# Refining a Nanobody Against a RelE Family Toxin, One Swap at a Time

The target is a type II toxin-antitoxin system RelE family toxin from Gammaproteobacteria; the sequence shown may be one domain of it.

Target sequence: MYVKVSQRAMKAMESLPRDVQEKACRAVELLKTDNERSVKPQQLKGGRGLFYGRLNTRFRIVYSKKQDEITIVDFVDVENISKVMRFD

Starting nanobody (VHH), the first baseline: QVQLQESGGGLVQPGGSLRLSCAASGLTGSFNLLSWYRQAPGKERELVATTLLGGGGTQYADSVKGRFTISRDNAKNTVSLQMNSLKPEDTAVYYCNLRSWGIGTFDAYWGQGTQVTVSS

Structure prediction before any mutation:
Amino acid sequence: MYVKVSQRAMKAMESLPRDVQEKACRAVELLKTDNERSVKPQQLKGGRGLFYGRLNTRFRIVYSKKQDEITIVDFVDVENISKVMRFD
Amino acid sequence: QVQLQESGGGLVQPGGSLRLSCAASGLTGSFNLLSWYRQAPGKERELVATTLLGGGGTQYADSVKGRFTISRDNAKNTVSLQMNSLKPEDTAVYYCNLRSWGIGTFDAYWGQGTQVTVSS
């Protein structure tokens, strides 16, 4: 699986708590190695091909998929998941 | 091209100390997260400590907090783990791991591991 990281996701990564940063890196590794089920993916309703996976109880990884490529779009607090759908 | 070189493992008595080092070369990413993991026989690999190369706070697993300390030499891209008050349950192979982020890229690297044995 080819993985790309957006500039938005890079900025979000820098602001995550350190332990969440480690979990985020592990989640990207799972996506890269075709282990998507391990992040418990859900499709964002109205998100136009966006998905989110679980990092912990509070944080989510937001990504898009096509054929052989995953783009990491953002990392968000679950309270803000609807804002991702509204603007993207 | 990224290479990680671990050193400093060994045999030590309970209550003793060891200092592990992980030297990274060939780094090209702008965000580099370095973590220490350990794996005891028959157990899953577990996170011990994680830090950001270039600065920022460090997070420790509860089982080692207060006993283990990370120090960084950013000029040499080297991270050391000072392990004090060692216990038999700290016996494991210790690995350094580097997750490197750049524009449009993500890569993860593992060291070869170094054995730490705490036994009387």
């Amino acid at each position: 699986m080819y993985v790309k990281v957006s500039q938005r996701a890079m900025k979000a990564m820098e602001s995550l708590p350190r332990d969440v940063q480690e979990k985020a890196c592990r989640a990207v590794e799972l996506l890269k190695t075709d282990n998507e089920r391990s992040v418990k993916p859900q499709q964002l309703k109205g998100g136009r091909g966006l998905f989110y996976g679980r990092l912990n109880t509070r944080f989510r990884i937001v990504y898009s998929k096509k054929q052989d490529e995953i783009t990491i779009v953002d990392f968000v607090d679950v309270e803000n998941i609807s804002k991702v759908m509204r603007f993207d | 091209q990224v290479q990680l070189q671990e050193s400093g493992g060994g045999l030590v008595q309970p209550g003793g100390s060891l200092r592990l080092s992980c030297a990274a070369s060939g780094l090209t990413g702008s965000f580099n997260l370095l973590s220490w993991y350990r794996q005891a026989p028959g157990k899953e690999r577990e996170l011990v400590a994680t830090t950001l190369l270039g600065g920022g706070g460090t997070q420790y697993a509860d089982s080692v907090k207060g006993r283990f300390t990370i120090s960084r030499d950013n000029a040499k891209n080297t991270v050391s783990l000072q392990m004090n008050s060692l216990k038999p349950e700290d016996t494991a192979v210790y690995y350094c791991n580097l997750r490197s982020w750049g524009i449009g890229t993500f890569d993860a690297y593992w060291g070869q591991g170094t054995q730490v044995t705490v036994s009387s």

Residues are numbered sequentially along each chain. The structures and the binding outcomes described here were all computed by models, not measured in a laboratory.

## Trial 1: Leu52→Asp

Replacing Leu52 in CDR2 with aspartate ranked worse than the baseline in the prediction, so leucine stayed. Leu52 had packed against Arg18, a residue on one of the target's helices. The model could not place the variant with confidence, so its new contacts cannot be read. An acidic residue near an arginine sounds attractive, but here it cost a greasy side chain, and that loss probably mattered more than any gain in charge.

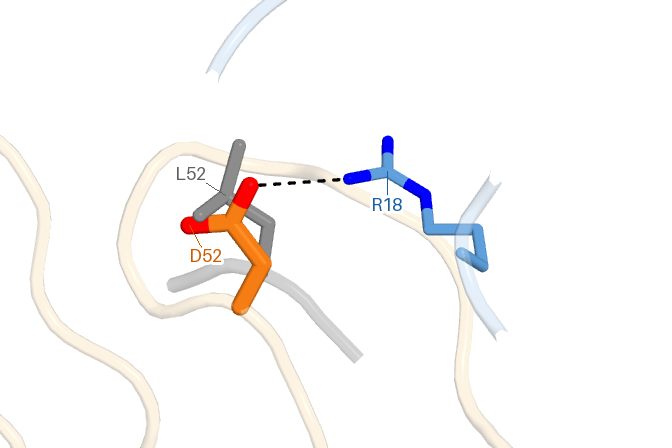
Close-up of Leu52→Asp, with the old side chain in gray, the new one in orange and the target's Arg18 in blue. Dashes in these pictures mark polar contacts in a single prediction; the text follows the consensus of the predictions, so the two can differ.

## Trial 2: Asp107→Glu

Lengthening this CDR3 acid by one carbon made almost no difference in the prediction, and the baseline was kept. Asp107 formed a salt bridge with the target's Lys32, and Glu107 formed the same one. Both side chains carry a negative charge, which is likely what the positively charged lysine responds to. The extra length appeared to be neither a help nor a burden.

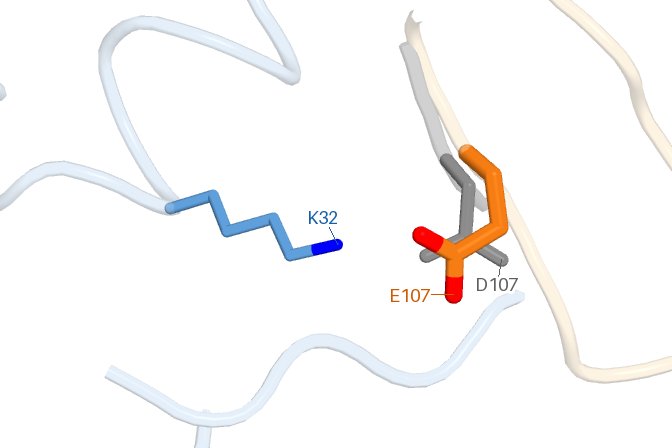
Close-up of Asp107→Glu beside the target's Lys32.

## Trial 3: Phe106→Val

This CDR3 swap came out behind in the prediction, and Phe106 was retained. In the baseline, the phenylalanine ring packed on the target's Cys25, Val28 and Glu29, while the residue's backbone hydrogen-bonded to Lys32. The valine variant had no reliably predicted binding arrangement, so there are no new contacts to compare. Valine is hydrophobic too, but it is smaller and has no ring, so it probably could not cover the same surface.

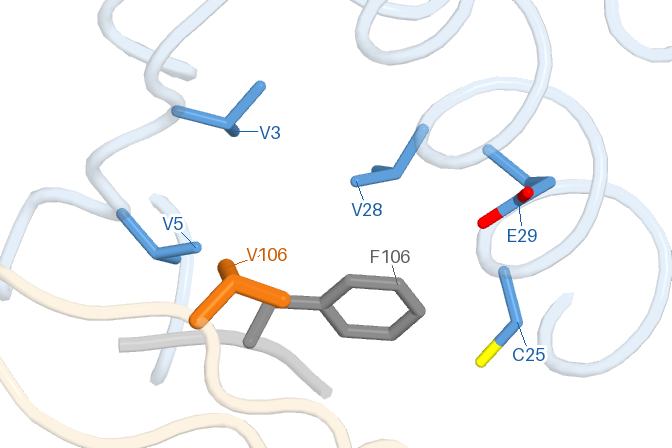
Close-up of Phe106→Val, with the target's Val3, Val5, Cys25, Val28 and Glu29.

## Trial 4: Ala108→Phe

Putting a phenylalanine at this CDR3 position was predicted to be strongly advantageous, and the variant became the new baseline. Ala108 had made only a small contact with the target's Glu29. Phe108 kept that contact and added Thr33, further along the target's surface. Elsewhere, the binder's Trp110 gained a hydrogen bond to Glu29, while Leu33 lost its packing on Gln21. The likeliest reason for the large gain is size: a broad ring buries more surface than a single methyl group can.

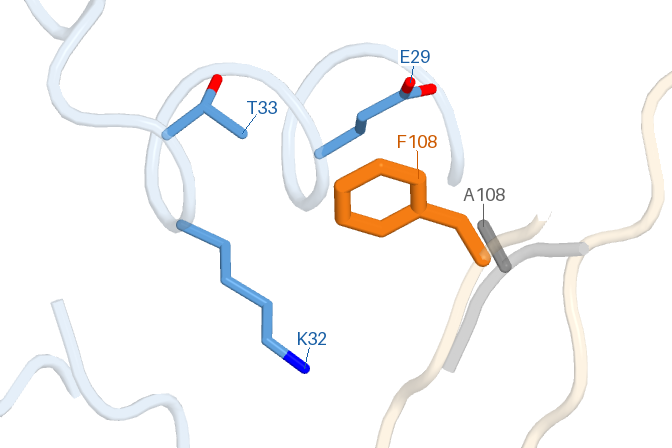
Close-up of Ala108→Phe near the target's Glu29, Lys32 and Thr33.

## Trial 5: Thr50→Asp

This CDR2 swap also came out far ahead in the prediction, and it was carried forward alongside Phe108. In the baseline, Thr50 packed on the target's Arg18 and Glu22. Asp50 instead formed a salt bridge with Arg18, pairing a negative charge with a positive one, which is the probable source of the improvement. There were costs: the binder's Gln59 no longer packed on Arg18, and its Arg99 lost a salt bridge with Glu22. The net prediction was still strongly favorable.

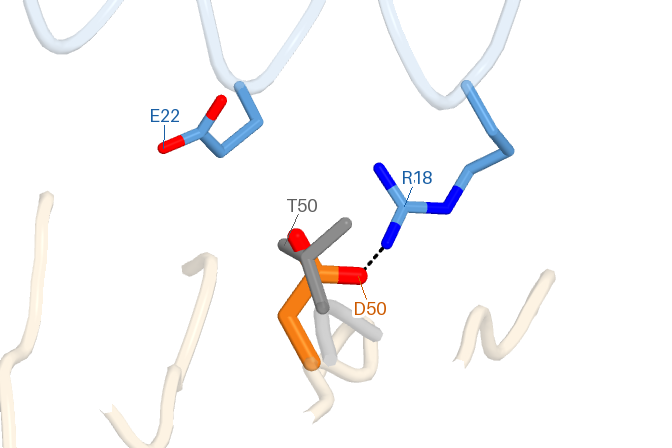
Close-up of Thr50→Asp, with the target's Arg18 and Glu22.

## Trial 6: Phe106→Leu

Leucine at position 106 was predicted to be severely damaging, and the baseline held. Phe106 was still packing on the target's Cys25, Val28 and Glu29, with its backbone bonded to Lys32. The variant's placement was too uncertain for its contacts to be interpreted. Leucine is larger than the valine tried earlier, yet it fared no better, which suggests that this site needs the aromatic ring itself and not just something hydrophobic.

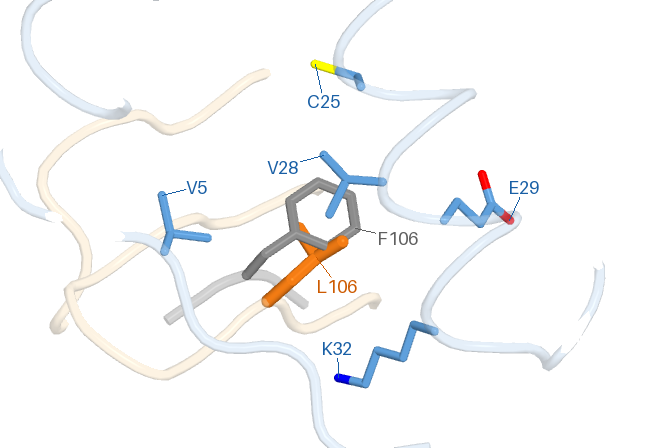
Close-up of Phe106→Leu, with the target's Val5, Cys25, Val28, Glu29 and Lys32.

## Trial 7: Gln59→Arg

An arginine here ranked far worse in the prediction, so the neutral glutamine remained. In CDR2, Gln59 packed on the target's Asp19. Arg59 kept that contact but also sat close to the target's Arg18, placing two positive charges near each other. Around it, the binder's Arg99 regained a salt bridge with Glu22 but came close to the target's Arg26, another like-charged pair, and Leu47 lost its packing on Glu22. Repulsion between positive charges is a plausible reason for the poor result.

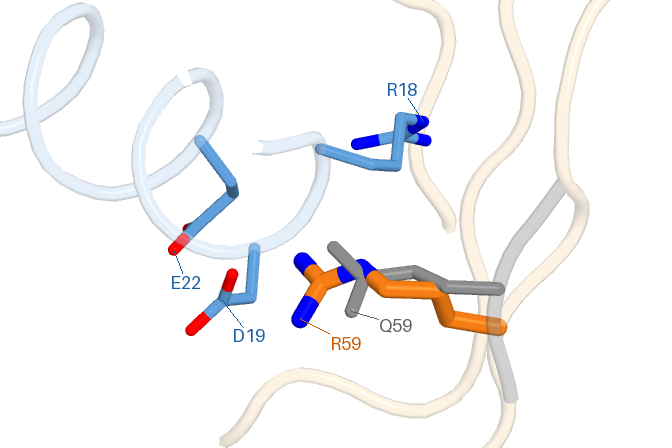
Close-up of Gln59→Arg, with the target's Arg18, Asp19 and Glu22.

## Trial 8: Trp101→Ser

Serine in place of this CDR3 tryptophan was predicted to be heavily damaging, and the baseline was unchanged. Trp101 had the widest set of contacts in the interface, packing on the target's Val5, Met10, Met13, Cys25, Val28 and Phe75. The variant came back without a dependable pose. Those target residues are mostly hydrophobic, so a small polar side chain was probably a poor substitute for a large greasy one.

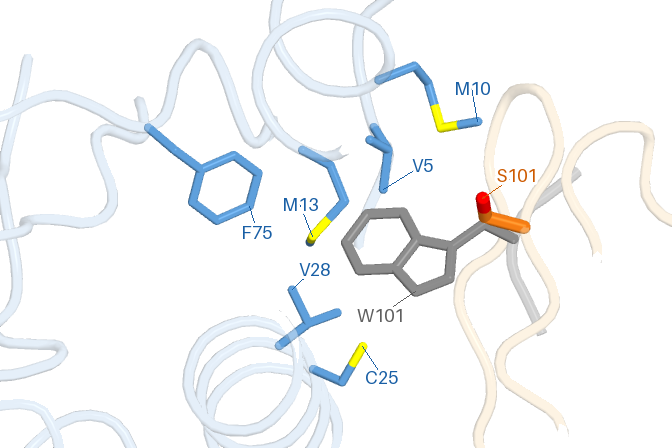
Close-up of Trp101→Ser, with the target's Val5, Met10, Met13, Cys25, Val28 and Phe75.

## Trial 9: Phe108→Asn

Swapping the phenylalanine at 108 for asparagine ranked far worse in the prediction, so Phe108 stayed in the baseline. By this stage Phe108 packed on the target's Glu29, Lys32 and Thr33. Asn108 kept only a marginal touch on Glu29. The binder also lost Leu47's packing on Glu22, Gln59's packing on Asp19 and Trp110's hydrogen bond to Glu29. Asparagine is smaller and polar, and it likely could not provide the hydrophobic cover that the ring gave.

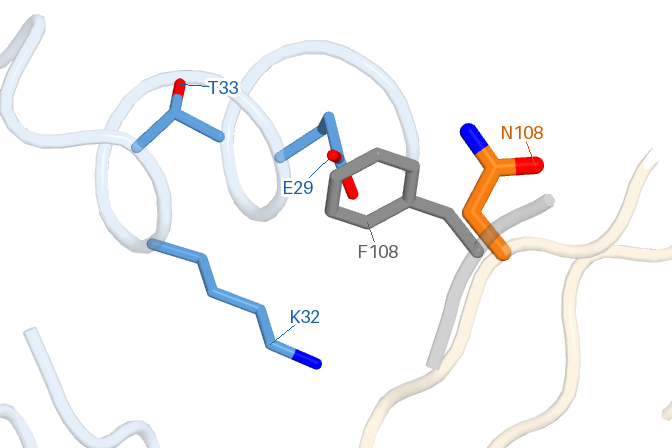
Close-up of Phe108→Asn, with the target's Glu29, Lys32 and Thr33.

## Trial 10: Leu52→Gly

Removing the side chain at position 52 was predicted to be very harmful, and leucine was kept. Leu52 was still packing on the target's Arg18, and glycine has no side chain with which to replace that contact. The model settled on no trustworthy placement for the variant. Together with the earlier aspartate result, this suggests that the position relies on hydrophobic bulk, which neither replacement supplied.

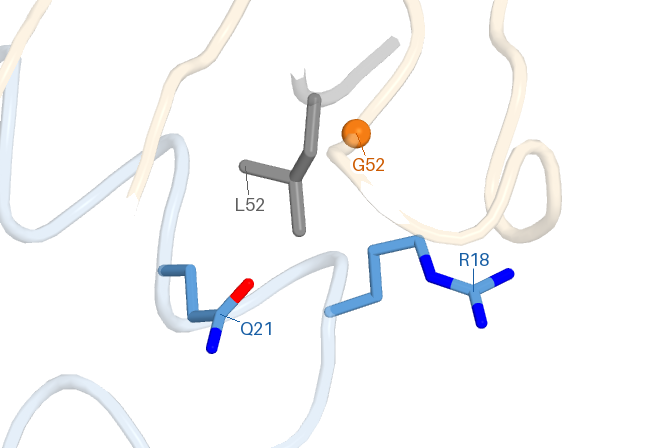
Close-up of Leu52→Gly, with the target's Arg18 and Gln21.

## Trial 11: Arg99→Tyr

Tyrosine at this CDR3 position came out ahead in the prediction, a plain gain, and the variant became the baseline. Arg99 had packed on the target's Cys25 and formed a salt bridge with Glu29. Tyr99 gave up the salt bridge but hydrogen-bonded to Glu29, and it packed on Cys25, Arg26 and Glu29. The binder's Tyr37 also began packing on Arg26. An aromatic ring with a polar hydroxyl can do both jobs, and losing a positive charge near Arg26 may have helped as well.

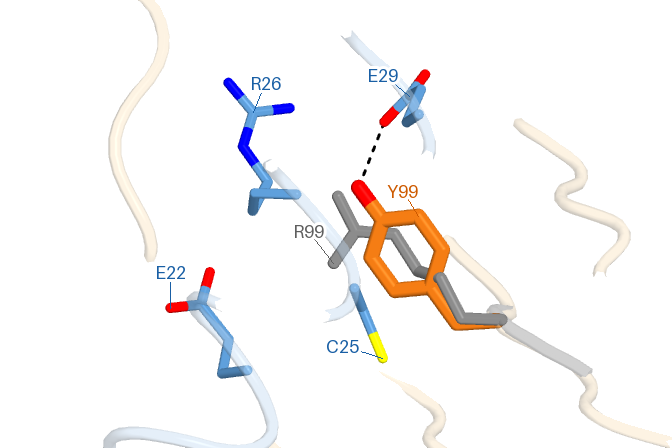
Close-up of Arg99→Tyr, with the target's Glu22, Cys25, Arg26 and Glu29.

## Trial 12: Trp101→Phe

Exchanging one aromatic residue for another left the predicted ranking about level, and the baseline kept its tryptophan. Phe101 still packed on the target's Val5, Met10, Met13 and Cys25, but it no longer reached Val28 or Phe75. The binder's Trp110 also lost its packing on Glu29. Phenylalanine is smaller than tryptophan but still hydrophobic, which is probably why the change was tolerated where serine was not.

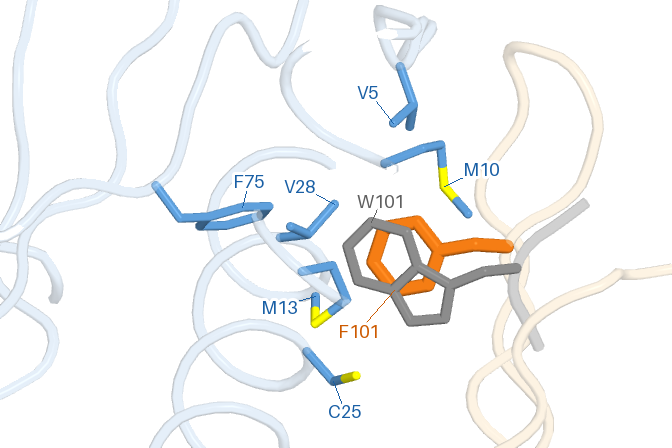
Close-up of Trp101→Phe, with the target's Val5, Met10, Met13, Cys25, Val28 and Phe75.

## Trial 13: Thr105→Val

This CDR3 variant ranked worse in the prediction, and threonine remained. The contacts offer little explanation. Thr105 only grazed the target's Val5, and Val105 did the same. The binder's Trp110 lost its packing on Glu29, but the same loss accompanied the well-tolerated Trp101→Phe swap, so it does not account for the drop by itself. The cause is best left open.

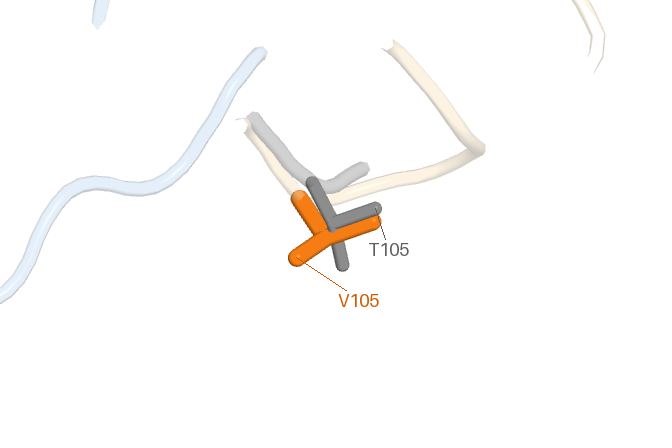
Close-up of Thr105→Val, where no target residue is close enough to be drawn.

## Trial 14: Phe31→Tyr

Adding a hydroxyl to this CDR1 ring was predicted to be neutral, and the baseline stood. Phe31 packed on the target's Met13 and Gln21. Tyr31 kept both contacts and gained a hydrogen bond to Gln21. That extra bond did not translate into a better ranking, perhaps because the ring was already doing most of the work and a hydroxyl must give up water to form a new bond.

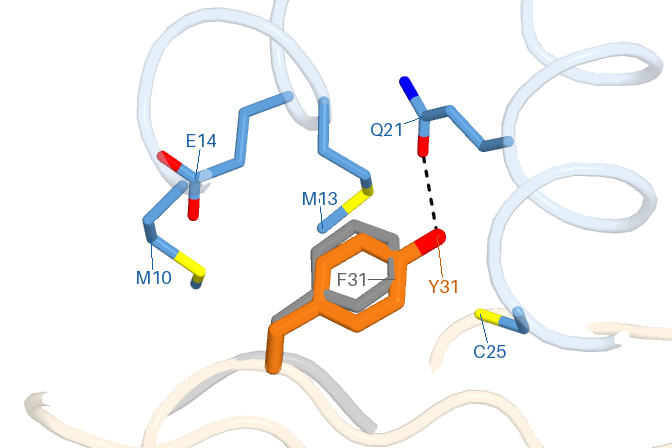
Close-up of Phe31→Tyr, with the target's Met10, Met13, Glu14, Gln21 and Cys25.

## Trial 15: Trp101→Val

Valine at 101 ended up roughly even with the baseline in the prediction, so tryptophan was kept. The side chain's own contacts shrank from six target residues to Val5 alone, and the binder's Asp107 lost its salt bridge with Lys32. In partial exchange, Phe31 reached Met10, and Ile103 packed on Gln7 and Met10. These new hydrophobic contacts may have offset the losses. Across the swaps at this position, hydrophobic character seems to matter more than size.

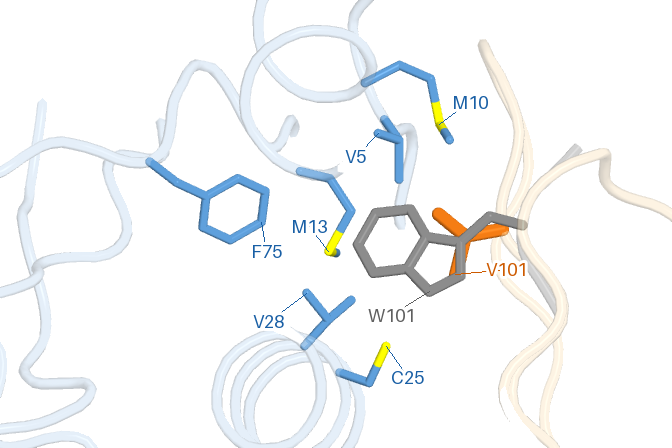
Close-up of Trp101→Val, with the target's Val5, Met10, Met13, Cys25, Val28 and Phe75.

## Trial 16: Gly104→Ser

Serine here produced no clear change in the prediction, and glycine stayed in the baseline. Gly104, in CDR3, was joined to the target's Val5 by a hydrogen bond between the two backbones. Ser104 preserved it. Because that bond does not use the side chain, a small addition could plausibly be accommodated without disturbing it.

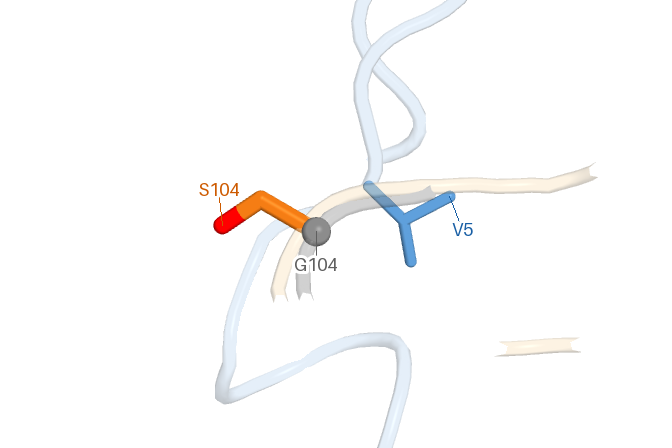
Close-up of Gly104→Ser beside the target's Val5.

## Trial 17: Thr58→Val

The swap to valine at this CDR2 position was predicted to be tolerated, with no meaningful shift in rank, and the baseline was not updated. Thr58 made only a slight contact with the target's Arg18, and so did Val58. The two side chains are similar in size, and with so little contact at stake, trading a hydroxyl for a methyl group probably had little to act on.

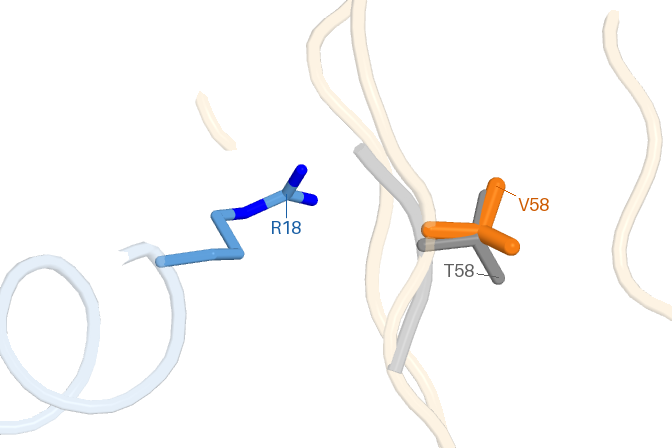
Close-up of Thr58→Val near the target's Arg18.

## Trial 18: Thr58→Glu

Glutamate at the same position was likewise indistinguishable from the baseline in the prediction, and threonine remained. A negative charge near the target's Arg18 might be expected to help, but Glu58 made the same slight contact as threonine and formed no salt bridge. Opposite charges probably need to engage each other directly to matter, as Asp50 already did with this arginine.

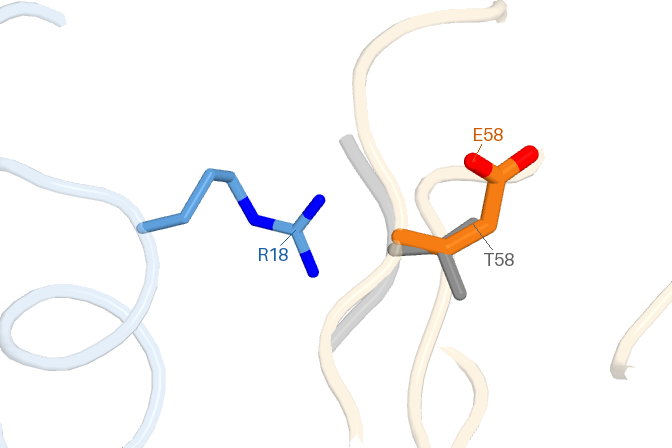
Close-up of Thr58→Glu near the target's Arg18.

## Trial 19: Phe106→Pro

Proline at 106 ranked far worse in the prediction, and phenylalanine was retained. The variant kept its backbone hydrogen bond to the target's Lys32, but its packing moved to Val3, Val5 and Val28, abandoning Cys25 and Glu29. The binder's Gly104 also lost its backbone bond with Val5. Keeping the Lys32 bond was evidently not enough, which again points to the aromatic ring as the likely key feature.

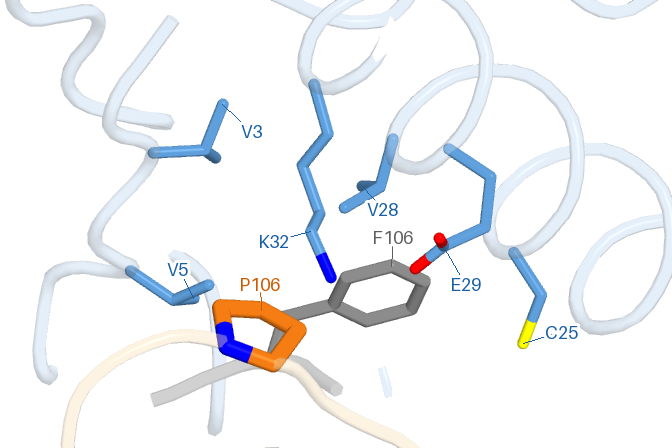
Close-up of Phe106→Pro, with the target's Val3, Val5, Cys25, Val28, Glu29 and Lys32.

## The final design

The best design overall combined Thr50→Asp, Arg99→Tyr and Ala108→Phe. It was predicted to rank far better than the starting nanobody, with a confidently modelled interface.

Final design: QVQLQESGGGLVQPGGSLRLSCAASGLTGSFNLLSWYRQAPGKERELVADTLLGGGGTQYADSVKGRFTISRDNAKNTVSLQMNSLKPEDTAVYYCNLYSWGIGTFDFYWGQGTQVTVSS

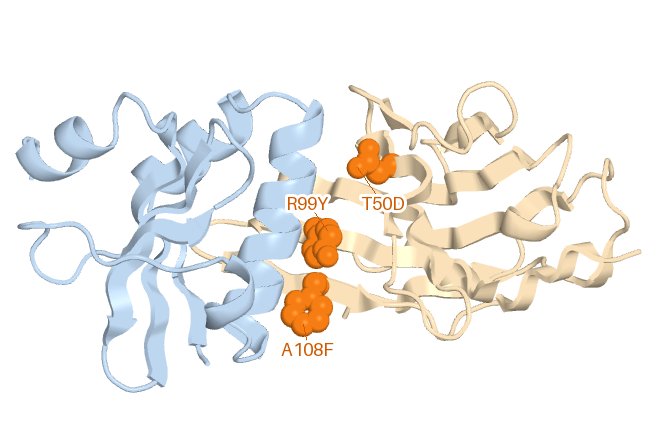
The whole final complex, with the target in pale blue, the binder in pale orange and the side chains that differ from the start as orange spheres.

## What this target wants from a binder

The predictions favor a binder that covers the target's hydrophobic patch with CDR3 and engages Arg18 with CDR2. Position 106 carries much of the interface and appears to need phenylalanine, since valine, leucine and proline all ranked worse. Position 101 needs a hydrophobic side chain, but tryptophan, phenylalanine and valine were roughly interchangeable; polar serine is one to avoid. Position 108 favors a large aromatic over alanine or asparagine.

Near Arg18, the predictions favor an acid at position 50 and a hydrophobic leucine at 52, where aspartate and glycine both fell behind. An acid is therefore not useful everywhere around that arginine, and at position 58 it changed nothing. Extra positive charge is best avoided at position 59. At position 99, tyrosine was preferred to arginine, combining ring packing with a hydrogen bond to Glu29.

An acid at 107 suits Lys32, with aspartate and glutamate performing alike, although the valine variant at 101 held its rank without that salt bridge. Positions 31, 58 and 104 tolerated the swaps tried, while threonine at 105 is best kept, for reasons the contacts do not reveal.